The target is a bacterial DUF2267 domain-containing protein, and its partner here is a 64-residue minibinder.

Target sequence: MSATGLEVFDSTLQKTSLWLNDLMMEMGWKDRHKAYSTLRAVLHVLRDRLMVDEAVDLGAQLPMLVRGFYYEGWRPAGKPLKYRHKEEFLNYVTEKYRGLEGTEQERAVSAVFKVLSKHVTGGEIEEVRNQLPEEVRALWP

Starting binder sequence: SSAEERIARIMLNRARGIKEYLEAKIEEAEEAGDDEAAEELREFLEIVQEAEDNYVIRLEEFER

This is the structural model for those sequences.
């Protein structure tokens, strides 16, 4: 068996499961597709609010499969998007995924941020948080 | 840009590799009668299929 093929794919499936399971546990969800869609949407909005170099640095710390959907639709031209209020961040999340109830949006964003803090180095998390407007940073526990 | 196109090609190739691996693992789980494992693997296959589809569309945009 080739270590480069089977072990790498098995590893990224295991790591991606950890991320999705962590999010599902935080939210009390049983629907894995909802967890995936939420993670993807929040990562896209976060990516688009970061300086391009920081979006790349964050991407480098994501599991291979998560990084795969993190970069979907990325158009670095015109980024970072410039807004100051959390409502704008939340509206972009809704545009990317309509499956969150309005009452659970903030909690879901905070849960994704908590999952990021668990799996990404503290230095990278600090760099990301420092680029966010204060109202969005406040969603990051 | 050529960097955006290069990223899309890399991610597409990775998605296709993971898809082939998942298809083999699903077949293995089904032959073993492990329906729970097969279902979990099919959920990953849906994720990977969506990524592949999106990167194919993205690459078609560069052809225009």
């Amino acid at each position: 068996m080739s270590a480069t093929g089977l072990e790498v794919f098995d590893s990224t499936l295991q790591k991606t499961s950890l991320w999705l399971n962590d999010l599902m546990m935080e939210m009390g969800w049983k629907d894995r597709h909802k967890a995936y869609s939420t993670l993807r949407a929040v990562l896209h909005v976060l990516r688009d609010r970061l300086m391009v170099d920081e979006a790349v640095d964050l991407g480098a710390q994501l599991p291979m499969l998560v990084r795969g959907f993190y970069y979907e639709g990325w158009r670095p031209a015109g980024k970072p998007l410039k807004y100051r209020h959390k409502e704008e961040f939340l509206n972009y999340v809704t545009e990317k995924y309509r499956g969150l109830e309005g009452t659970e949006q903030e909690r879901a964003v905070s849960a994704v941020f908590k999952v990021l803090s668990k799996h990404v180095t503290g230095g990278e998390i600090e760099e990301v948080r420092n680029q966010l407007p204060e109202e969005v940073r406040a969603l990051w526990p | 840009s050529s960097a955006e196109e290069r990223i899309a090609r890399i991610m597409l190739n990775r998605a296709r590799g993971i898809k082939e691996y998942l298809e083999a693992k699903i077949e293995e789980a089904e032959e073993a009668g492990d329906d729970e494992a097969a279902e979990e693997l099919r959920e990953f296959l849906e994720i990977v299929q969506e990524a592949e589809d999106n990167y194919v569309i993205r690459l078609e945009e560069f052809e225009r």

The site is mostly helical. Nonpolar target residues such as Phe9, Leu13 and Leu65 share it with Tyr36, charged residues such as Asp10 and Arg32, and a loop running from Glu72 to Pro76. The binder meets this surface with two helices.

All structures and binding effects described here are computed, not measured. Each mutant carries one binder mutation and is compared with the working design, the best so far, which is initially the starting sequence.

## Phe44 to Thr

Problem: Phe44, on the binder's second helix, rests against the target's Leu13, Thr16, Ser17 and Leu65. Is a Thr mutant worth synthesizing for tighter binding?

Solution: No, it is predicted to bind worse. Thr44 only grazes target Leu13 and Arg32, and binder Tyr55 loses a hydrogen bond to the target's backbone. Threonine is probably too short to cover the patch beneath the ring.

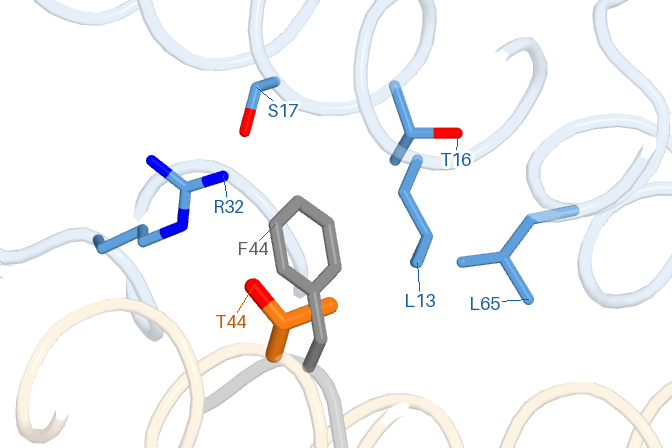
Phe44 (gray) to Thr (orange), with target Leu13, Thr16, Ser17, Arg32 and Leu65 in blue. These views use one predicted model apiece and draw its polar contacts as dashes; the text counts only contacts that most of the models share.

## Ile47 to Val

Problem: Ile47, a turn further along the binder, leans on target Tyr36. Is trimming it to Val neutral for binding?

Solution: No, it is predicted to be highly detrimental. Val47 still touches Tyr36, so the contacts do not explain so large a drop. The missing carbon may leave the packing looser.

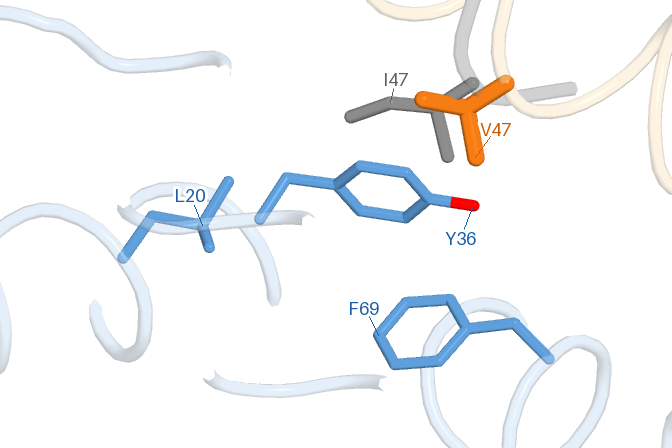
Ile47 to Val, with target Leu20, Tyr36 and Phe69.

## Arg58 to Ser

Problem: Arg58, late in the binder's second helix, sits near another positive charge, target Arg75. Would Ser here hold the target more firmly?

Solution: No, less firmly, according to the prediction. Ser58 just brushes target Gly73. Binder Glu50 shifts its hydrogen bond from target Tyr36 to His33, and binder Tyr55 lets go of target Tyr71. These changes may outweigh any relief from charge repulsion.

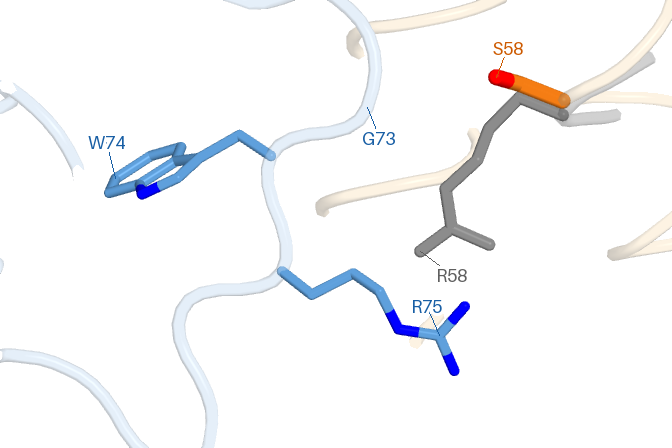
Arg58 to Ser, with target Gly73, Trp74 and Arg75.

## Phe44 to His

Problem: The binder's Phe44 covers the patch around target Leu13 and Leu65. If tighter binding is the goal, is a His mutant worth making?

Solution: No, its predicted binding is far worse. His44 keeps target Leu13 and Ser17 but loses Thr16 and Leu65. Together with the Thr mutant, this suggests that the patch needs both bulk and nonpolar character.

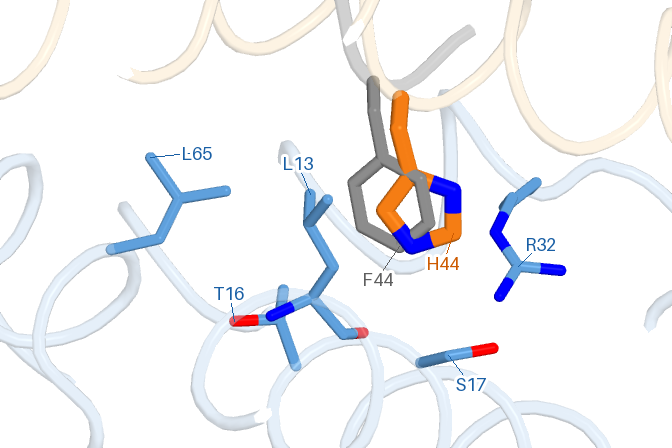
Phe44 to His, with target Leu13, Thr16, Ser17 and Leu65.

## Tyr55 to Gln

Problem: Tyr55, on the binder's second helix, lies against target Gly68, Tyr71 and Glu72 and hydrogen-bonds to their backbone. Is Gln a neutral replacement?

Solution: No, the computed penalty is large. Gln55 makes only glancing contact with Gly68 and Glu72, and the backbone bonds disappear. Glutamine can form hydrogen bonds, but its flexible chain probably cannot replace the packing of a flat ring.

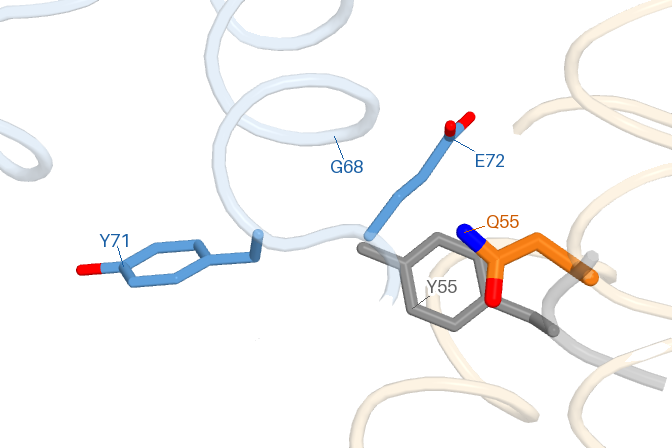
Tyr55 to Gln, with target Gly68, Tyr71 and Glu72.

## Tyr21 to His

Problem: Tyr21, on the binder's first helix, touches target Leu6, Phe9, Asp10 and Leu13. Would His give a firmer hold?

Solution: No, the modelled hold is weaker. His21 keeps Leu6 and Phe9 and hydrogen-bonds to Asp10, which also gains a salt bridge with binder Lys25. Contact with Leu13 is lost, however, and in this design the polar gains apparently fall short of compensating.

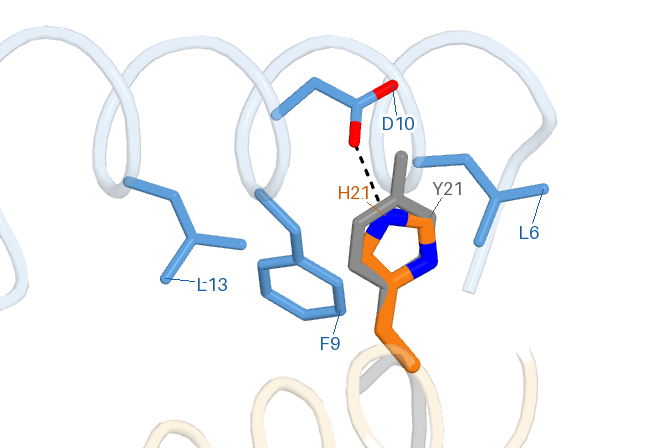
Tyr21 to His, with target Leu6, Phe9, Asp10 and Leu13.

## Ile47 to Gln

Problem: Binder Ile47 presents a branched hydrocarbon to target Tyr36. Is the Gln mutant worth synthesizing?

Solution: No, it is expected to bind far worse. The prediction gives no reliable bound arrangement, so there are no new contacts to interpret. A plausible cause is the cost of taking a polar amide out of water and placing it against a nonpolar surface.

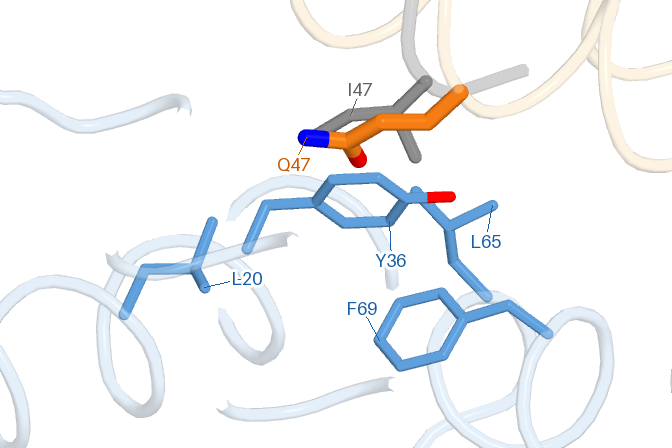
Ile47 to Gln, with target Leu20, Tyr36, Leu65 and Phe69.

## Leu22 to Glu

Problem: Leu22, on the binder's first helix, meets target Leu13. Is switching it to Glu neutral as far as binding goes?

Solution: No, predicted binding falls sharply. Glu22 still reaches Leu13, but a carboxylate is probably a poor partner for that oily side chain. Further away, binder Glu50 and Tyr55 lose their respective hydrogen bonds to target Tyr36 and Tyr71.

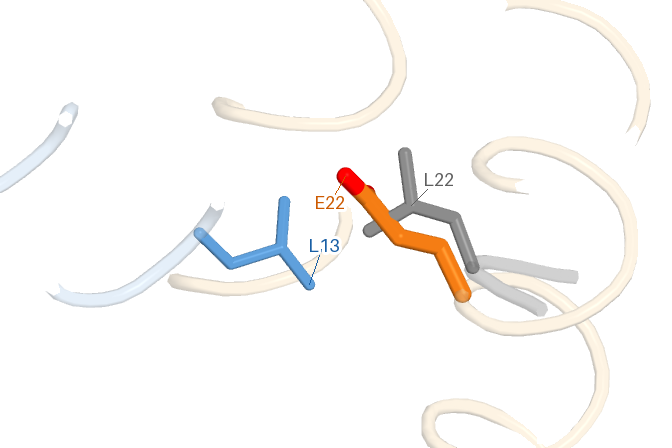
Leu22 to Glu, with target Leu13.

## Ala51 to Val

Problem: Ala51, on the binder's second helix, has only faint contact with target Glu72. With Val here, would the binder hold on more firmly?

Solution: Yes, a firmer hold is predicted. Val51 settles against target Phe69, likely filling space that alanine leaves empty. Other contacts shift: binder Met11 gains target Tyr71 as binder Tyr55 loses it, and binder Ile18 takes over target Leu65 from binder Phe44. This mutant becomes the working design.

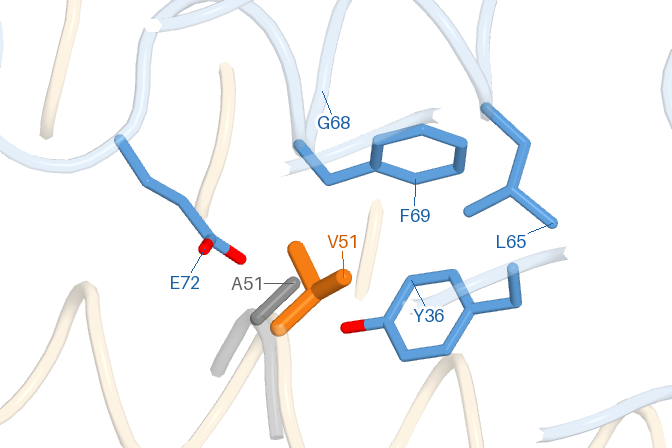
Ala51 to Val, with target Tyr36, Leu65, Gly68, Phe69 and Glu72.

## Ile47 to Trp

Problem: In the new working design, Ile47 still rests on target Tyr36. Is a Trp mutant worth making for tighter binding?

Solution: Probably not; computed binding looks unchanged, so Ile stays. Trp47 spreads across target Leu20, Arg32, His33 and Tyr36 and hydrogen-bonds to His33, while binder Glu50 loses its own bond there. Given the Val and Gln results, this position seems to need enough nonpolar bulk, with no reward for extra.

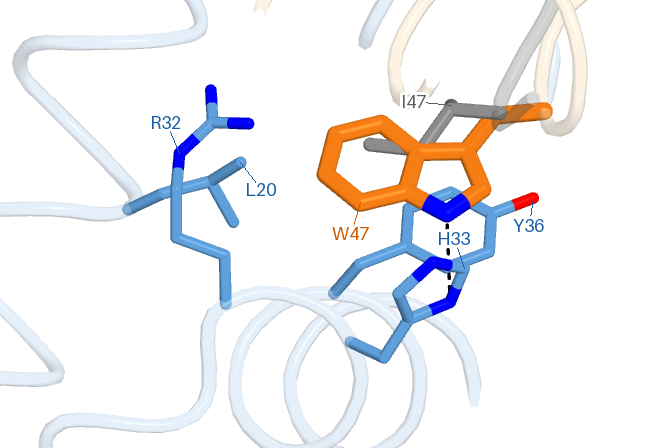
Ile47 to Trp, with target Leu20, Arg32, His33 and Tyr36.

## Glu4 to Asp

Problem: Glu4, near the start of the binder's first helix, touches Pro76 in the target's loop. Is shortening it to Asp neutral?

Solution: Yes, it is predicted to be neutral, and Glu stays. Asp4 keeps Pro76 and adds target Trp74. Both acids carry the same charge and reach the loop, which may be why length matters little.

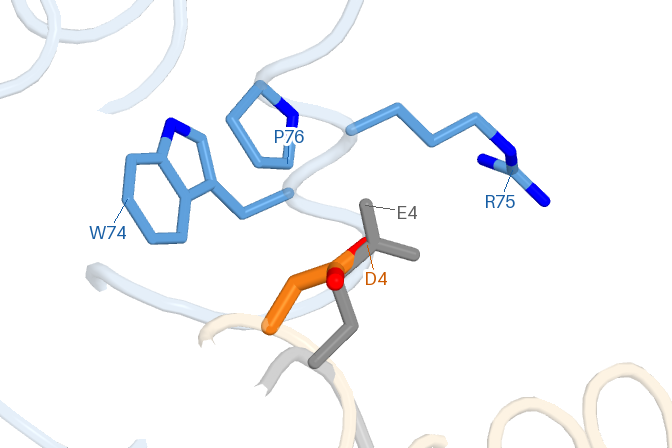
Glu4 to Asp, with target Trp74, Arg75 and Pro76.

## Arg58 to Ser, alongside Val51

Problem: Binder Arg58 now lies against target Arg75 despite their like charges. Would Ser strengthen the hold in this setting?

Solution: No, the predicted hold is about as firm as before, so Arg remains. Ser58 again skims target Gly73, but this time binder Tyr55 gains contact with target Tyr71. That difference may explain why the earlier penalty is absent: a mutation's effect can depend on the rest of the design.

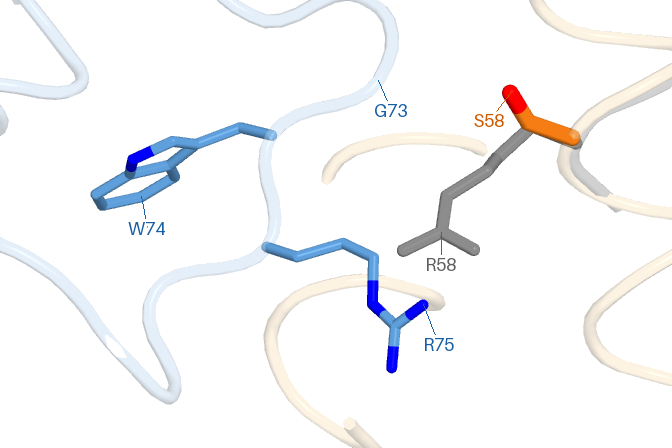
Arg58 to Ser, with target Gly73, Trp74 and Arg75.

## Tyr55 to His

Problem: Binder Tyr55 currently contacts target Gly68 and Glu72, hydrogen-bonding to the backbone of each. Is the His mutant worth synthesizing?

Solution: Yes, likely so, as predicted binding improves. His55 keeps the Gly68 bond and fits against target Tyr71 and Glu72, while binder Val51 gains contact with Gly68. Unlike glutamine, histidine preserves a flat ring, and its smaller size may suit the space beside Val51. His55 joins Val51 in the working design.

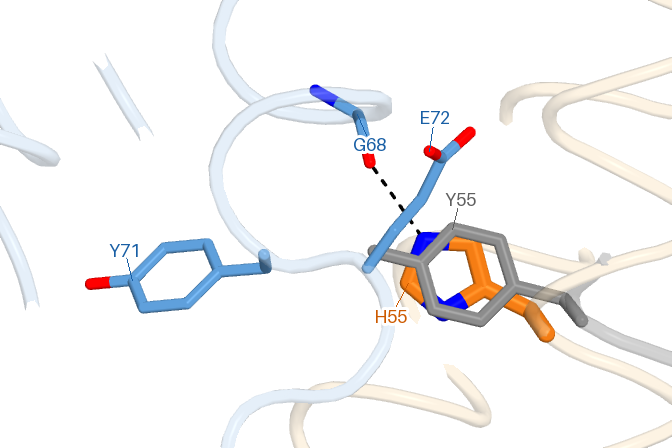
Tyr55 to His, with target Gly68, Tyr71 and Glu72.

## Ile18 to Trp

Problem: Ile18, on the binder's first helix, nestles among target Phe9, Thr12, Met64 and Leu65. Is enlarging it to Trp a neutral change?

Solution: No, the modelled effect is detrimental. Trp18 retains Phe9, Met64 and Leu65 but loses Thr12. Binder Met11 and Tyr21 also lose packing against target Tyr71 and Asp10, respectively, suggesting that the bulky ring nudges the helix out of place.

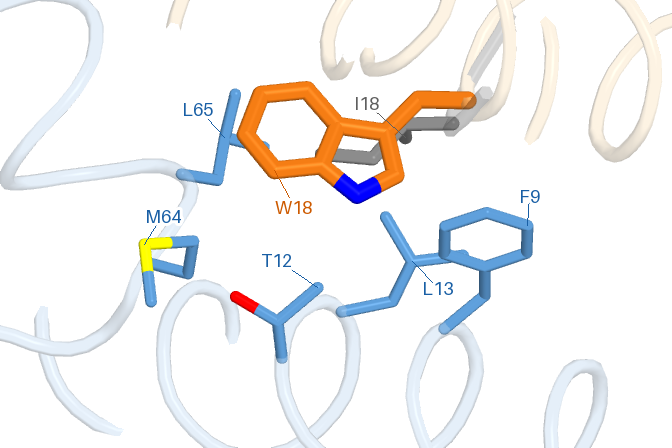
Ile18 to Trp, with target Phe9, Thr12, Leu13, Met64 and Leu65.

## Lys25 to Arg

Problem: Lys25, on the binder's first helix, has no lasting contact with the target. Would Arg make the binder grip more firmly?

Solution: No, the expected grip is much the same, and Lys stays. Arg25 does form a salt bridge with target Asp10. Such pairs often add little when exposed, because water already satisfies both charges, and that may apply here.

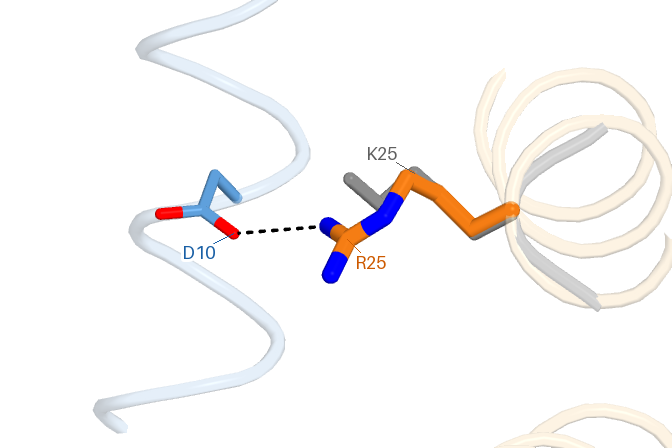
Lys25 to Arg, with target Asp10.

## Ile7 to Met

Problem: Ile7, early in the binder's first helix, touches target Tyr71 and Trp74. Does a Met mutant merit synthesis for tighter binding?

Solution: Probably not; predicted binding is about the same, so Ile is kept. Met7 holds Tyr71 but loses Trp74, while binder Ile47 picks up target Phe69. The changes may simply balance.

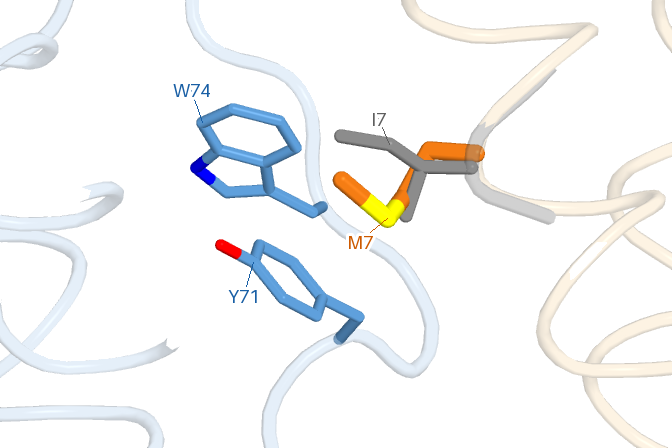
Ile7 to Met, with target Tyr71 and Trp74.

## Tyr21 to His, alongside Val51 and His55

Problem: Binder Tyr21 still covers target Leu6, Phe9, Asp10 and Leu13, and now hydrogen-bonds to Asp10 too. Is His a neutral substitute here?

Solution: Yes, it is computed to be neutral, and Tyr stays. As before, His21 keeps Leu6 and Phe9, bonds to Asp10 and loses Leu13, while binder Lys25 pairs with Asp10. These local contacts cannot explain the different outcome, though new packing of binder Ile47 against target Leu65 and Phe69 may compensate.

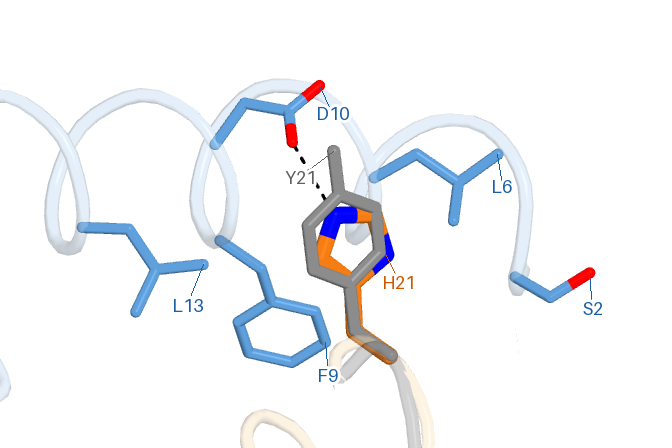
Tyr21 to His, with target Ser2, Leu6, Phe9, Asp10 and Leu13.

## Val51 to Lys

Problem: Binder Val51 sits against target Gly68 and Phe69. Would the binder hold on more firmly with Lys in its place?

Solution: No, it is predicted to hold far less firmly, and no trustworthy bound structure emerges. A spot that accepts alanine and prefers valine probably has neither room for a long side chain nor a way to satisfy a buried charge.

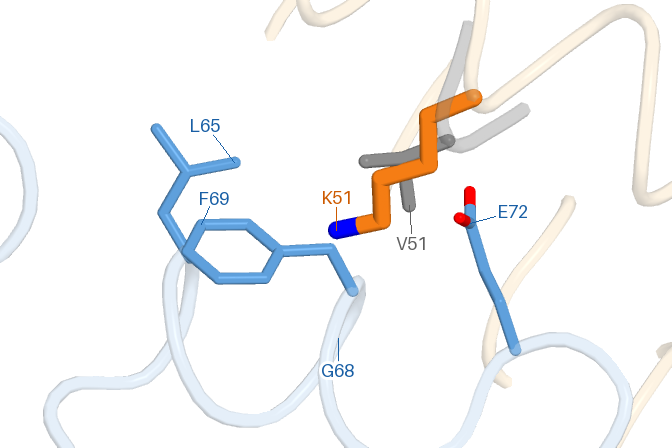
Val51 to Lys, with target Leu65, Gly68, Phe69 and Glu72.

## What this target wants

The best design overall carries Ala51 to Val and Tyr55 to His. It is predicted to bind far better than the starting design, with a confidently modelled interface.

Final binder sequence: SSAEERIARIMLNRARGIKEYLEAKIEEAEEAGDDEAAEELREFLEIVQEVEDNHVIRLEEFER

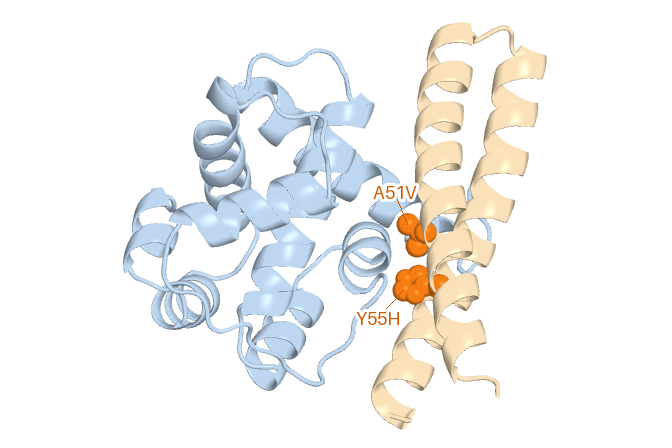
The final complex, with the target in pale blue, the binder in pale orange and the binder's Val51 and His55 side chains as orange spheres.

The predictions favor a well-fitted nonpolar core. On the binder's second helix, that means Phe44 over target Leu13 and Leu65, Ile or Trp at 47 against target Tyr36, and a compact Val51 against target Phe69. Binder position 55 does best with a ring that can hydrogen-bond to the backbone of target Gly68, with His ahead of Tyr when Val51 is present.

On the binder's first helix, they favor Ile18 against target Phe9 and Met64, and Leu22 against target Leu13. Binder Tyr21 and Arg58 are safer kept, since replacing either is costly in one setting and only neutral in another. Binder positions 4, 7 and 25 tolerate the conservative swaps tried, without benefit.

The predictions argue against charge at binder positions 22 and 51, smaller or more polar replacements at 44 and 47, Gln at 55 and Trp at 18. They favor matching each side chain's size and polarity to its patch of the target over simply adding contacts.